# Mutating a minibinder against a Chloroflexota response regulator

The target, a response regulator (or one domain of it) from a Chloroflexota bacterium: MTSDEPEATTHNETNRQTILLVVDDDEDIGEFIAQALKDETPYQVLHVTDAARALETINSIKPSLFILDYSLPGIDGLKLADHLHLVEGLETIPIVMMSAVSPPAKEMRKRKITFLSKPFELNDLFATIEKLLAEQKK

The starting design, a 73-residue minibinder: SNEEVVRMLRKAFSNFSPYEPSEEDFERALEEVMEEDEEEEEEEEEEEESLAARVYRLLRRLMRKLRELRERQ

The two are predicted to dock like this:
């Protein structure tokens, strides 16, 4: 219940908005994840339901982390991840992949992706996000 | 509607809880959570809580009740 972390009043060198982009075609689950993240983290959270919307969104905003469902209409999440990492400025943005089905291990080793196997506790998602964002920022 | 809330709550539980309770324990805990939520709505008017926010709040209660049932065994 009580957080062991200090208050978020520590001096962060930047106050740039941290934006998480959730890509999940299941509107119920995607909106649920977005709400849970909004409640439990200080980050801005956006949810889109398909790869086309994700690719449109990154034209106007620069997410700090992606949360992708592996099963998306028309394209799997690994292919979407490849496209996102080819965009200038997003090459190293961390990706968390959610799925009930594990991708082949060989494909995972080729990519900088963190995988969460469903079902997973939301606290594991929160901790994963904190770790990845900390690794990006020094 | 409560039917939509229950549908989404079941779905959220299946995605975000590795614990697999018995069907009896799950249905009992779910019923209790929904009854408590309905009583709270009657006591105060909730006009600005989204469906997703309500479901997240209820999921946390559901998991707590299921933990309590498991500990009583």
């Amino acid at each position: 219940m009580t957080s062991d972390e200090p208050e978020a009043t520590t001096h962060n060198e930047t106050n740039r908005q941290t934006i998480l982009l959730v890509v999940d075609d299941d509107e119920d689950i995607g909106e649920f994840i977005a709400q849970a993240l909004k409640d439990e983290t200080p980050y801005q959270v956006l949810h889109v339901t398909d790869a086309a919307r994700a690719l449109e969104t990154i034209n106007s905003i620069k997410p700090s982390l992606f949360i992708l469902d592996y099963s998306l209409p028309g394209i799997d999440g690994l292919k979407l991840a490849d496209h996102l990492h080819l965009v200038e400025g997003l090459e190293t943005i961390p990706i968390v992949m959610m799925s009930a089905v594990s991708p082949p291990a060989k494909e995972m080793r080729k990519r900088k992706i963190t995988f969460l196997s469903k079902p997973f506790e939301l606290n594991d998602l929160f901790a994963t996000i904190e770790k990845l964002l900390a690794e990006q920022k020094k | 509607s409560n039917e939509e809330v229950v549908r989404m709550l079941r779905k959220a539980f299946s995605n975000f809880s590795p614990y697999e309770p018995s069907e009896e324990d799950f249905e009992r805990a779910l019923e209790e959570v929904m009854e408590e939520d309905e009583e709270e709505e009657e006591e105060e008017e909730e006009e600005e809580e989204s469906l997703a926010a309500r479901v997240y709040r209820l999921l946390r209660r559901l998991m707590r009740k299921l933990r309590e049932l498991r500990e009583r065994q």

The target site combines a helical surface, including Ile29, Phe32 and Leu122, with a loop from Lys118 to Glu121. Acidic Asp26, Asp28, Asp39 and Glu40 lie around it, and the binder approaches with its first and third helices.

Every structure here is computed, and each outcome comes from comparing computed interfaces rather than from measurement. All mutations are in the binder, and each variant is built on and compared with the best design so far.

## Pro18 to Ser, Val55 to Ala, Tyr56 to Leu

Loop residue Pro18 rests on target residues 119–121. In helix 3, Val55 meets target Phe32, while Tyr56 spans Phe32 to Leu122 and hydrogen-bonds to Glu40. What do smaller side chains do?

Predicted binding is about unchanged, so the starting design stays. Ser18 only grazes the loop and Leu56 loses the hydrogen bond, but Ala55, Leu56 and now Met8 all touch target Phe32. Keeping that ring covered may offset the losses.

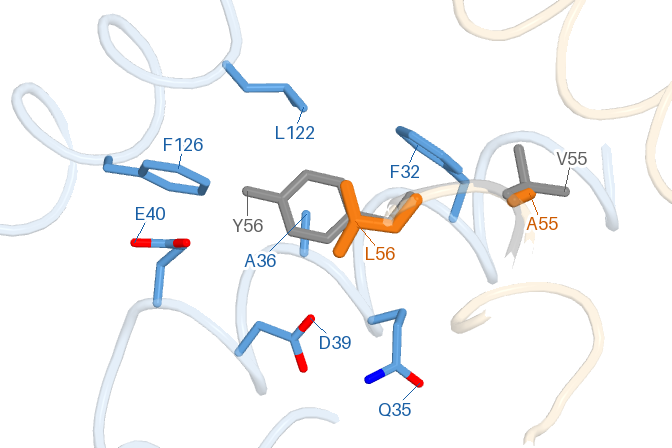
Tyr56 to Leu and Val55 to Ala near target Phe32 and Glu40, with old side chains gray, new ones orange and target residues blue. Only one of the repeated predictions is pictured each time, with dashes for its possible hydrogen bonds; a bond that most other predictions lack is treated as absent in the text.

## Pro18 to Leu, Ala52 to Gly, Ala53 to Ile

Pro18 lies along the target loop, Ala52 touches target Glu31 and Gln35, and Ala53 also touches Gln35. How does this trio fare?

It comes out far behind in the prediction. Leu18 and Ile53 keep contact, but Gly52 hardly reaches the target, and Arg7 loses its salt bridge to target Asp28. Glycine may also loosen helix 3.

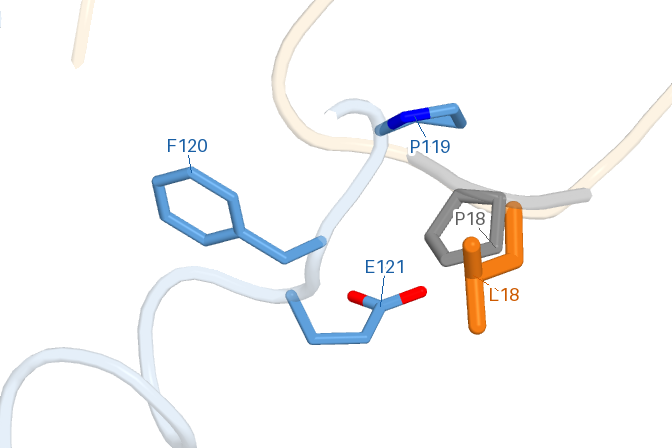
Pro18 to Leu beside target Pro119, Phe120 and Glu121.

## Lys11 to Pro, Phe16 to Gln, Ala52 to Gly, Ala53 to Gln

In helix 1, Lys11 forms salt bridges with target Asp26 and Asp28, and Phe16 nestles among Ile29, Phe32, Ile33, Phe120 and Leu122. Both alanines touch target Gln35. What happens when all four change?

The variant is far inferior by the score, with no reliably placed complex. Proline tends to break helices and glutamine suits a greasy pocket poorly, so either could contribute.

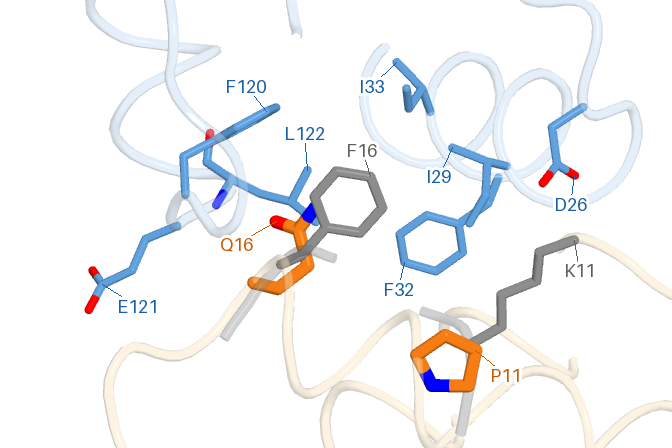
Phe16 to Gln and Lys11 to Pro, laid onto the earlier pose near target Asp26, Ile29 and Phe32.

## Ala12 to Pro, Phe16 to Ile, Ser50 to Arg

Ala12 sits against target Phe32, Phe16 occupies the hydrophobic pocket, and loop residue Ser50 brushes target Gln35. How does the interface respond?

The change is computed to be strongly unfavorable, and the binder's position becomes uncertain. Proline may distort helix 1, while isoleucine offers the pocket less surface.

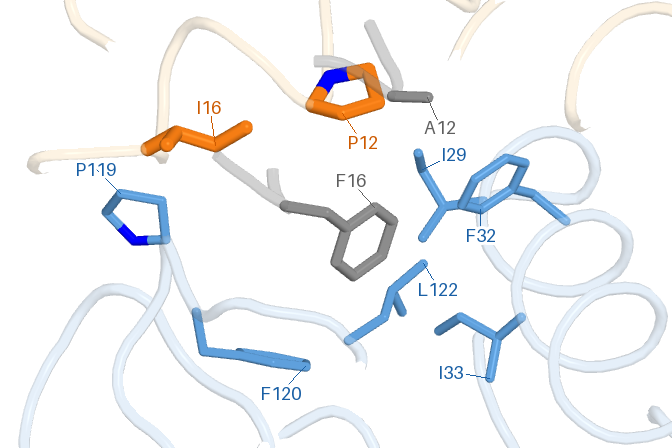
Phe16 to Ile and Ala12 to Pro, laid onto the earlier pose near target Ile29, Phe32 and Phe120.

## Ser14 to Asp, Ala52 to Ile, Ala53 to Gly, Tyr56 to Ala

Ser14 skims target Pro119, the alanines meet Gln35, and Tyr56 covers a broad patch around Ala36. Does shifting bulk along helix 3 help?

Predicted binding is much weaker. Ile52 adds contact with target Phe32, but Gly53 loses its contact, Ala56 retains only Phe32, and Arg60 loses its salt bridge to target Glu40. The likely cost is the uncovered patch.

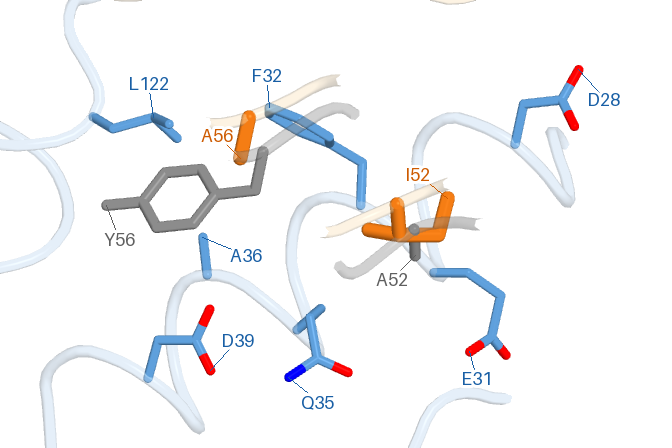
Tyr56 to Ala and Ala52 to Ile facing target Glu31, Phe32 and Gln35.

## Met8 to Ser, Lys11 to Arg, Asn15 to Val, Ser50 to Asn

Met8 and Lys11 engage target Asp28, and Ser50 is marginal. Asn15 touches target Ile29, hydrogen-bonds to Lys118 and pairs backbones with Phe120. What does this reworking bring?

It falls far behind in the prediction. Arg11 keeps both salt bridges, but Ser8 loses contact, and Val15 gives up target Ile29 and the Lys118 hydrogen bond. Those losses plausibly outweigh what remains.

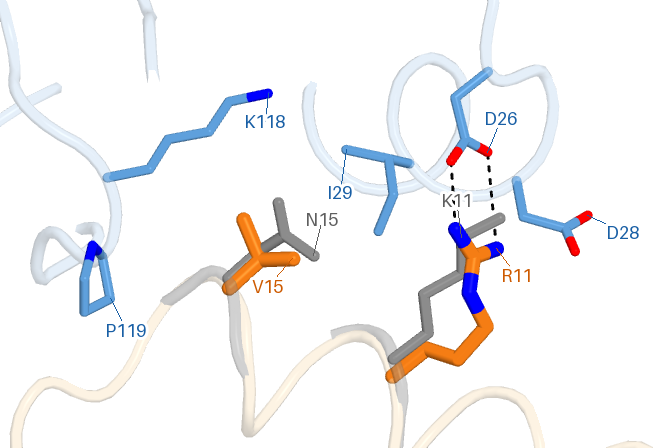
Asn15 to Val and Lys11 to Arg near target Asp26, Asp28 and Lys118.

## Lys11 to Ala, Asn15 to Glu, Tyr56 to Arg

Lys11 pairs with two target aspartates, while Asn15 and Tyr56 hydrogen-bond to target Lys118 and Glu40. What comes of relocating the charges?

The result is far inferior by the score. Glu15 and Arg56 form salt bridges with those same partners, but Ala11 loses both of its own, Glu15 loses the backbone bond, and Ala53 leaves target Gln35. The new charge pairs apparently cannot compensate.

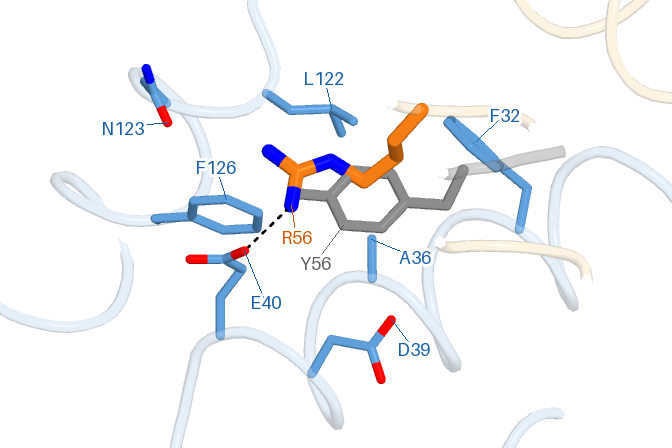
Tyr56 to Arg near target Phe32, Glu40 and Phe126.

## Lys11 to Arg, Asn15 to Gln, Pro18 to Lys

Lys11 meets the target aspartates, Asn15 links target Ile29 and Lys118, and Pro18 leans on the target loop. How do longer polar side chains fare?

Predicted binding is stronger, making this the best design so far. Arg11 keeps the salt bridge to target Asp26 but not Asp28, and Gln15 preserves asparagine's contacts. Lys18 adds a backbone hydrogen bond to target Glu121. That may help, though Leu18 made one too in a much poorer variant.

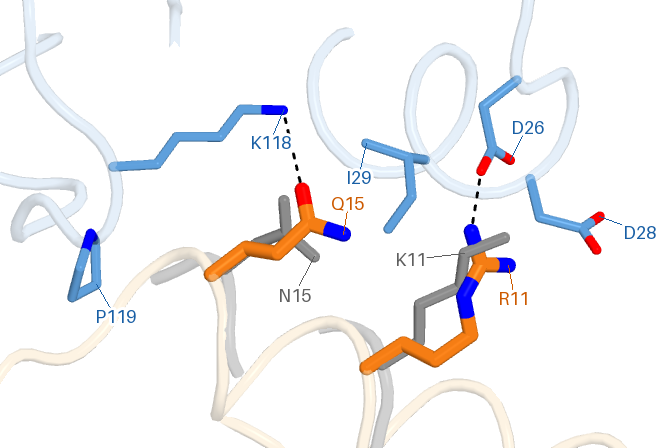
Asn15 to Gln and Lys11 to Arg near target Asp26, Ile29 and Lys118.

## Phe16 to Leu, Tyr19 to Asn, Ala52 to Tyr, Arg60 to Tyr

Phe16 fills the pocket, Tyr19 grazes target Glu121, Ala52 touches Glu31 and Gln35, and Arg60 pairs with Glu40. What does moving the aromatic rings do?

It is computed to be very unfavorable, and no dependable pose emerges. A smaller pocket residue, crowding at position 52 and the removal of Arg60's charge are all possible causes.

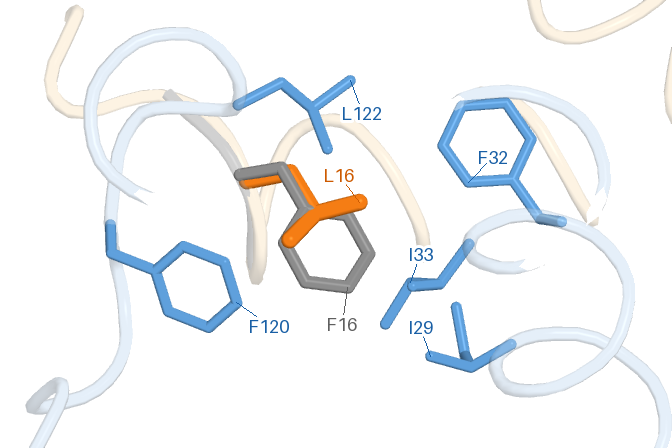
Phe16 to Leu among target Ile29, Phe32, Ile33, Phe120 and Leu122.

## Met8 to His, Ala53 to Phe, Leu59 to Val, Met63 to Lys

Met8 touches target Asp28, Ala53 meets Gln35, Leu59 meets Phe32, and Met63 just reaches Glu121. Where does this set land?

It lands far behind in the prediction. Lys63 gains a salt bridge to target Glu121, but His8 loses contact and Tyr56 slips off target Glu40 and Leu122. Helix 3 may sit less well with Phe53 and Val59.

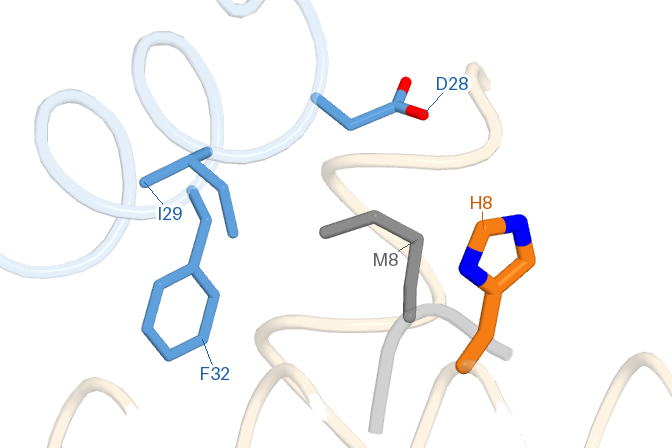
Met8 to His near target Asp28, Ile29 and Phe32.

## Met8 to Ile, Glu41 to Met, Leu59 to Tyr, Glu71 to Ala

Met8 lies against target Asp28 and Leu59 against Phe32, while neither glutamate has a lasting target contact. What is the effect?

The variant is superior by the score and becomes the best design so far. Ile8 holds target Asp28, and Arg11 regains its salt bridge there. Tyr59 reaches both target Phe32 and Leu122, as Tyr56 trades Leu122 for Gln35. The larger ring plausibly covers more hydrophobic surface, and shedding two negative charges may suit this acidic site, but neither effect is isolated.

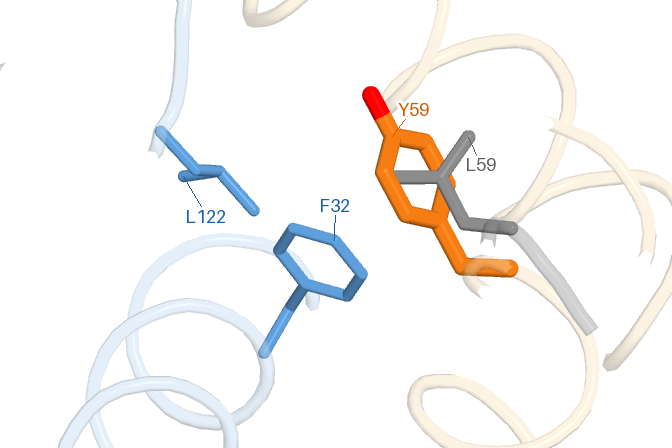
Leu59 to Tyr beside target Phe32 and Leu122.

## Arg11 to Gln, Ser14 to Glu, Gln15 to Asn, Ser50 to Tyr

Arg11 bridges the target aspartates, Gln15 contacts target Ile29 and Lys118, and both serines are peripheral. How does this polar reshuffle do?

Predicted binding is weaker. Gln11 offers target Asp26 only a hydrogen bond, and Asn15 keeps just its backbone bond to Phe120. Tyr50's new hydrogen bond to target Glu31 apparently does not cover the losses.

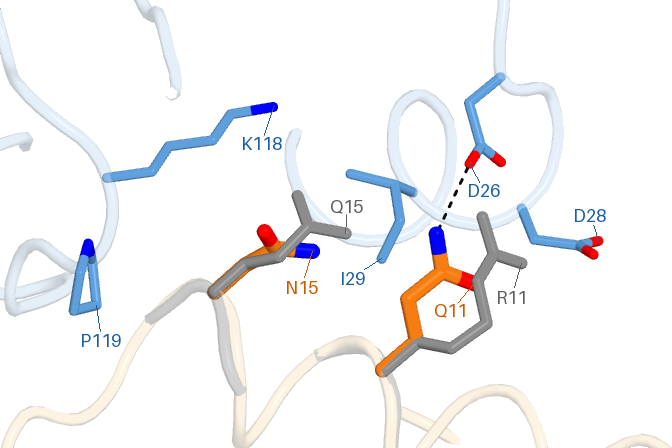
Gln15 to Asn and Arg11 to Gln near target Asp26, Asp28 and Lys118.

## Gln15 to Glu, Phe16 to Arg, Ala52 to Gln

Gln15 bonds to the target loop, Phe16 sits in the pocket, and Ala52 meets target Glu31 and Gln35. What do charges at the center do?

The variant is much inferior by the score and lacks a trustworthy pose. Burying arginine among hydrophobic residues is a likely penalty.

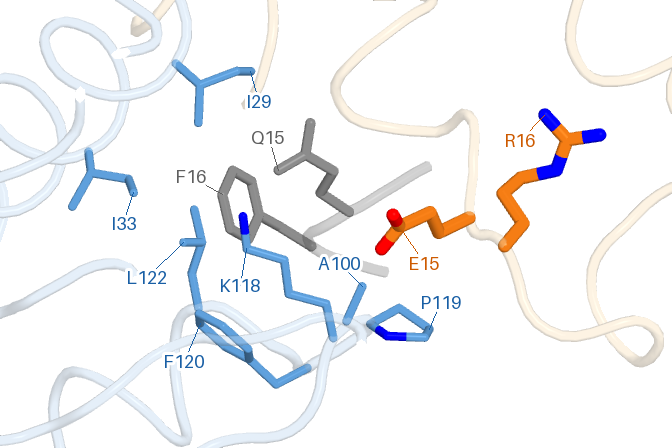
Gln15 to Glu and Phe16 to Arg, laid onto the earlier pose near target Ile29, Lys118 and Phe120.

## Arg7 to Lys, Phe16 to Trp, Tyr56 to Glu, Tyr59 to Val

Arg7 now has no stable target contact, whereas Phe16, Tyr56 and Tyr59 all surround target Phe32. What follows from replacing them?

The change is computed to be highly unfavorable, with no well-defined placement. Tryptophan may overfill the pocket, while helix 3 loses two rings and brings a negative charge toward target Asp39.

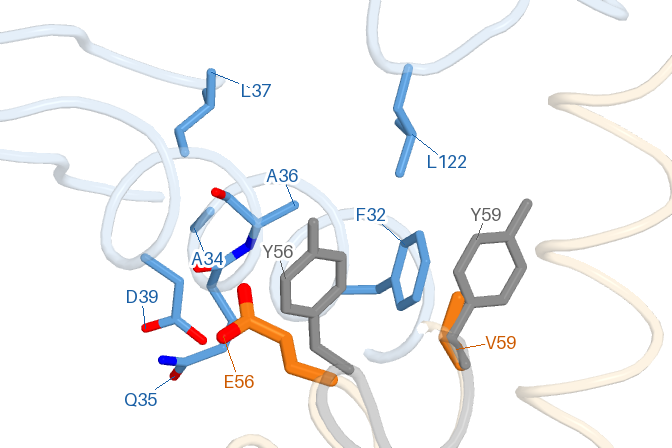
Tyr56 to Glu and Tyr59 to Val, laid onto the earlier pose near target Phe32, Asp39 and Leu122.

## Ser14 to Ala, Lys18 to Glu, Glu46 to Val, Tyr59 to Phe

Ser14 brushes target Pro119, Lys18 bonds to Glu121 through its backbone, and Tyr59 touches Phe32 and Leu122. Glu46 has no regular partner. Do these swaps matter?

The prediction is roughly level, so they are not carried forward. Phe59 keeps both contacts, suggesting the hydroxyl is dispensable. Glu18 retains the backbone bond despite like charges nearby on target Glu121 and Asp124.

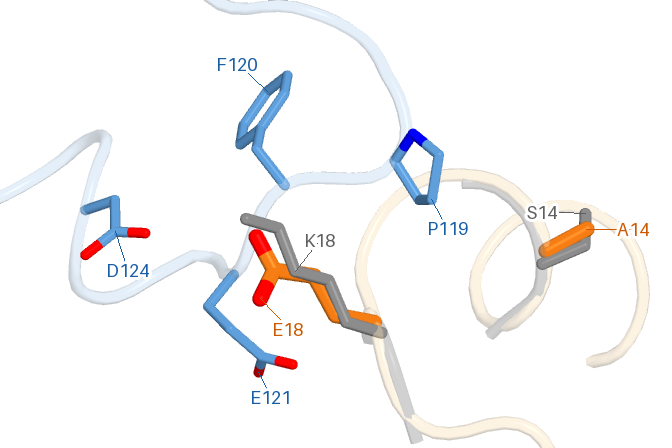
Lys18 to Glu and Ser14 to Ala near target Pro119, Glu121 and Asp124.

## Phe16 to Asn, Ala52 to Thr, Ala53 to Leu

Phe16 lines the pocket and both alanines face target Gln35. What does this combination give?

Predicted binding is far weaker. Thr52 and Leu53 keep the alanines' contacts, but Asn16 loses target Ile29, Ile33 and Phe120, and Val55 leaves Phe32. An underfilled pocket is the likeliest explanation.

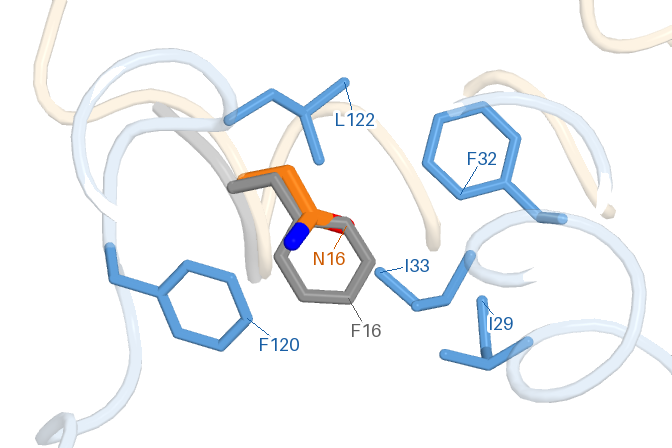
Phe16 to Asn among target Ile29, Phe32, Ile33, Phe120 and Leu122.

## Ala12 to Leu, Gln15 to Met, Tyr56 to Glu

Ala12 touches target Phe32, Gln15 hydrogen-bonds to Lys118, and Tyr56 to Glu40. How does the binder take these changes?

It comes out far behind in the prediction. Leu12 adds target Ile29, but Met15 and Glu56 lose those hydrogen bonds, and Glu56 sits near target Asp39. Repulsion may explain why Ala52, Ala53 and Val55 also lose contacts.

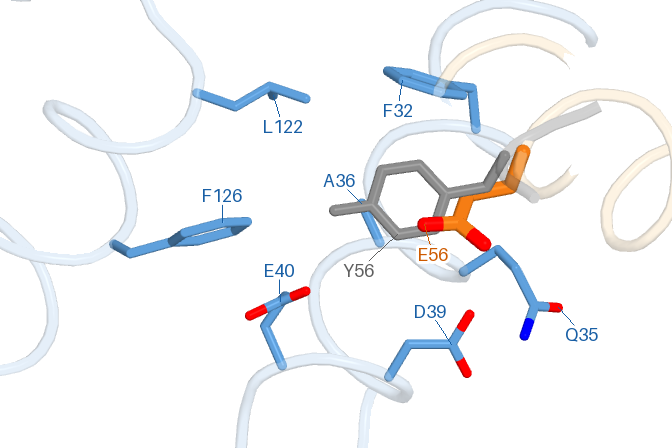
Tyr56 to Glu near target Phe32, Asp39 and Glu40.

## Gln15 to Trp, Phe16 to Ile, Ala53 to Thr

Gln15 holds target Lys118 and Phe120, Phe16 occupies the pocket, and Ala53 meets target Gln35. What results from these three?

The set is computed to be strongly unfavorable. Thr53 hydrogen-bonds to target Gln35, but Trp15 loses its hydrogen bonds to the loop, and neither it nor Ile16 reaches target Ile29. Helix 1 probably fits less closely.

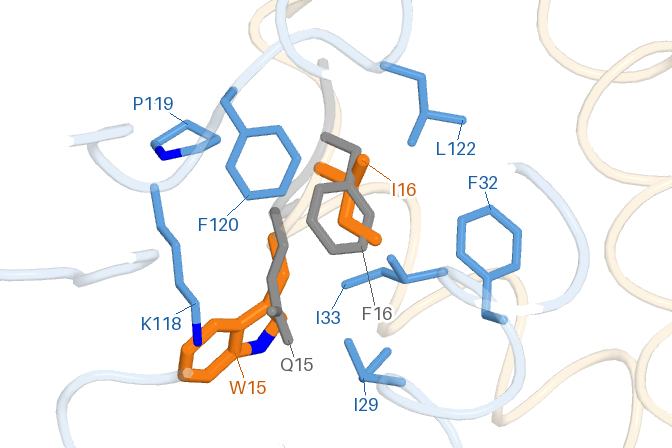
Phe16 to Ile and Gln15 to Trp near target Ile29, Lys118 and Phe120.

## What this target wants

The best design overall carries Ile8, Arg11, Gln15, Lys18, Met41, Tyr59 and Ala71. Its modelled interface is confident, and its predicted binding is far stronger than the starting design's.

Its sequence: SNEEVVRILRRAFSQFSKYEPSEEDFERALEEVMEEDEEEMEEEEEEEESLAARVYRLYRRLMRKLRELRARQ

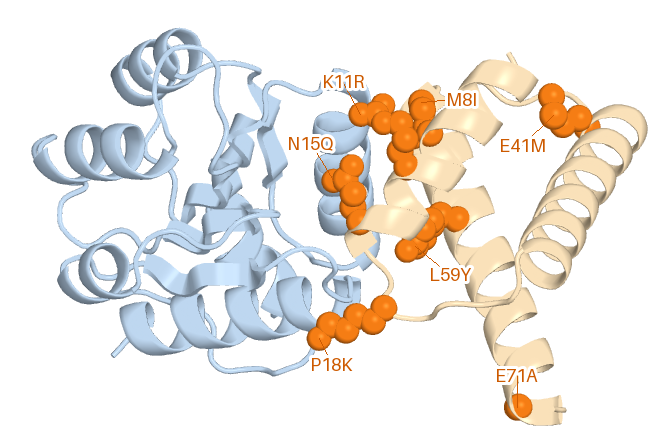
The final complex, with the target pale blue, the binder pale orange and side chains that differ from the start as orange spheres.

The predictions favor a hydrophobic center around target Phe32. Keep binder Phe16 in the pocket: every variant replacing it falls far behind, although none changes it alone. Position 59 suits tyrosine or phenylalanine reaching target Leu122. Position 56 suits tyrosine, with leucine tolerated in one combination, while variants with alanine or a charge there fare badly. Small residues at 12, 52, 53 and 55 complete the surface.

At the rim, the predictions favor a positive residue at binder position 11 for target Asp26 and Asp28, a hydrophobic one at 8, and Arg60 opposite target Glu40. Position 15 suits a neutral amide such as glutamine, bonding to target Lys118 while its backbone pairs with Phe120. Position 18 is more forgiving.

They disfavor proline or glycine in the contacting helices, polar residues in the pocket, and negative charge facing target Asp39. In these variants, a new salt bridge or hydrogen bond at the edge does not make up for a disturbed center.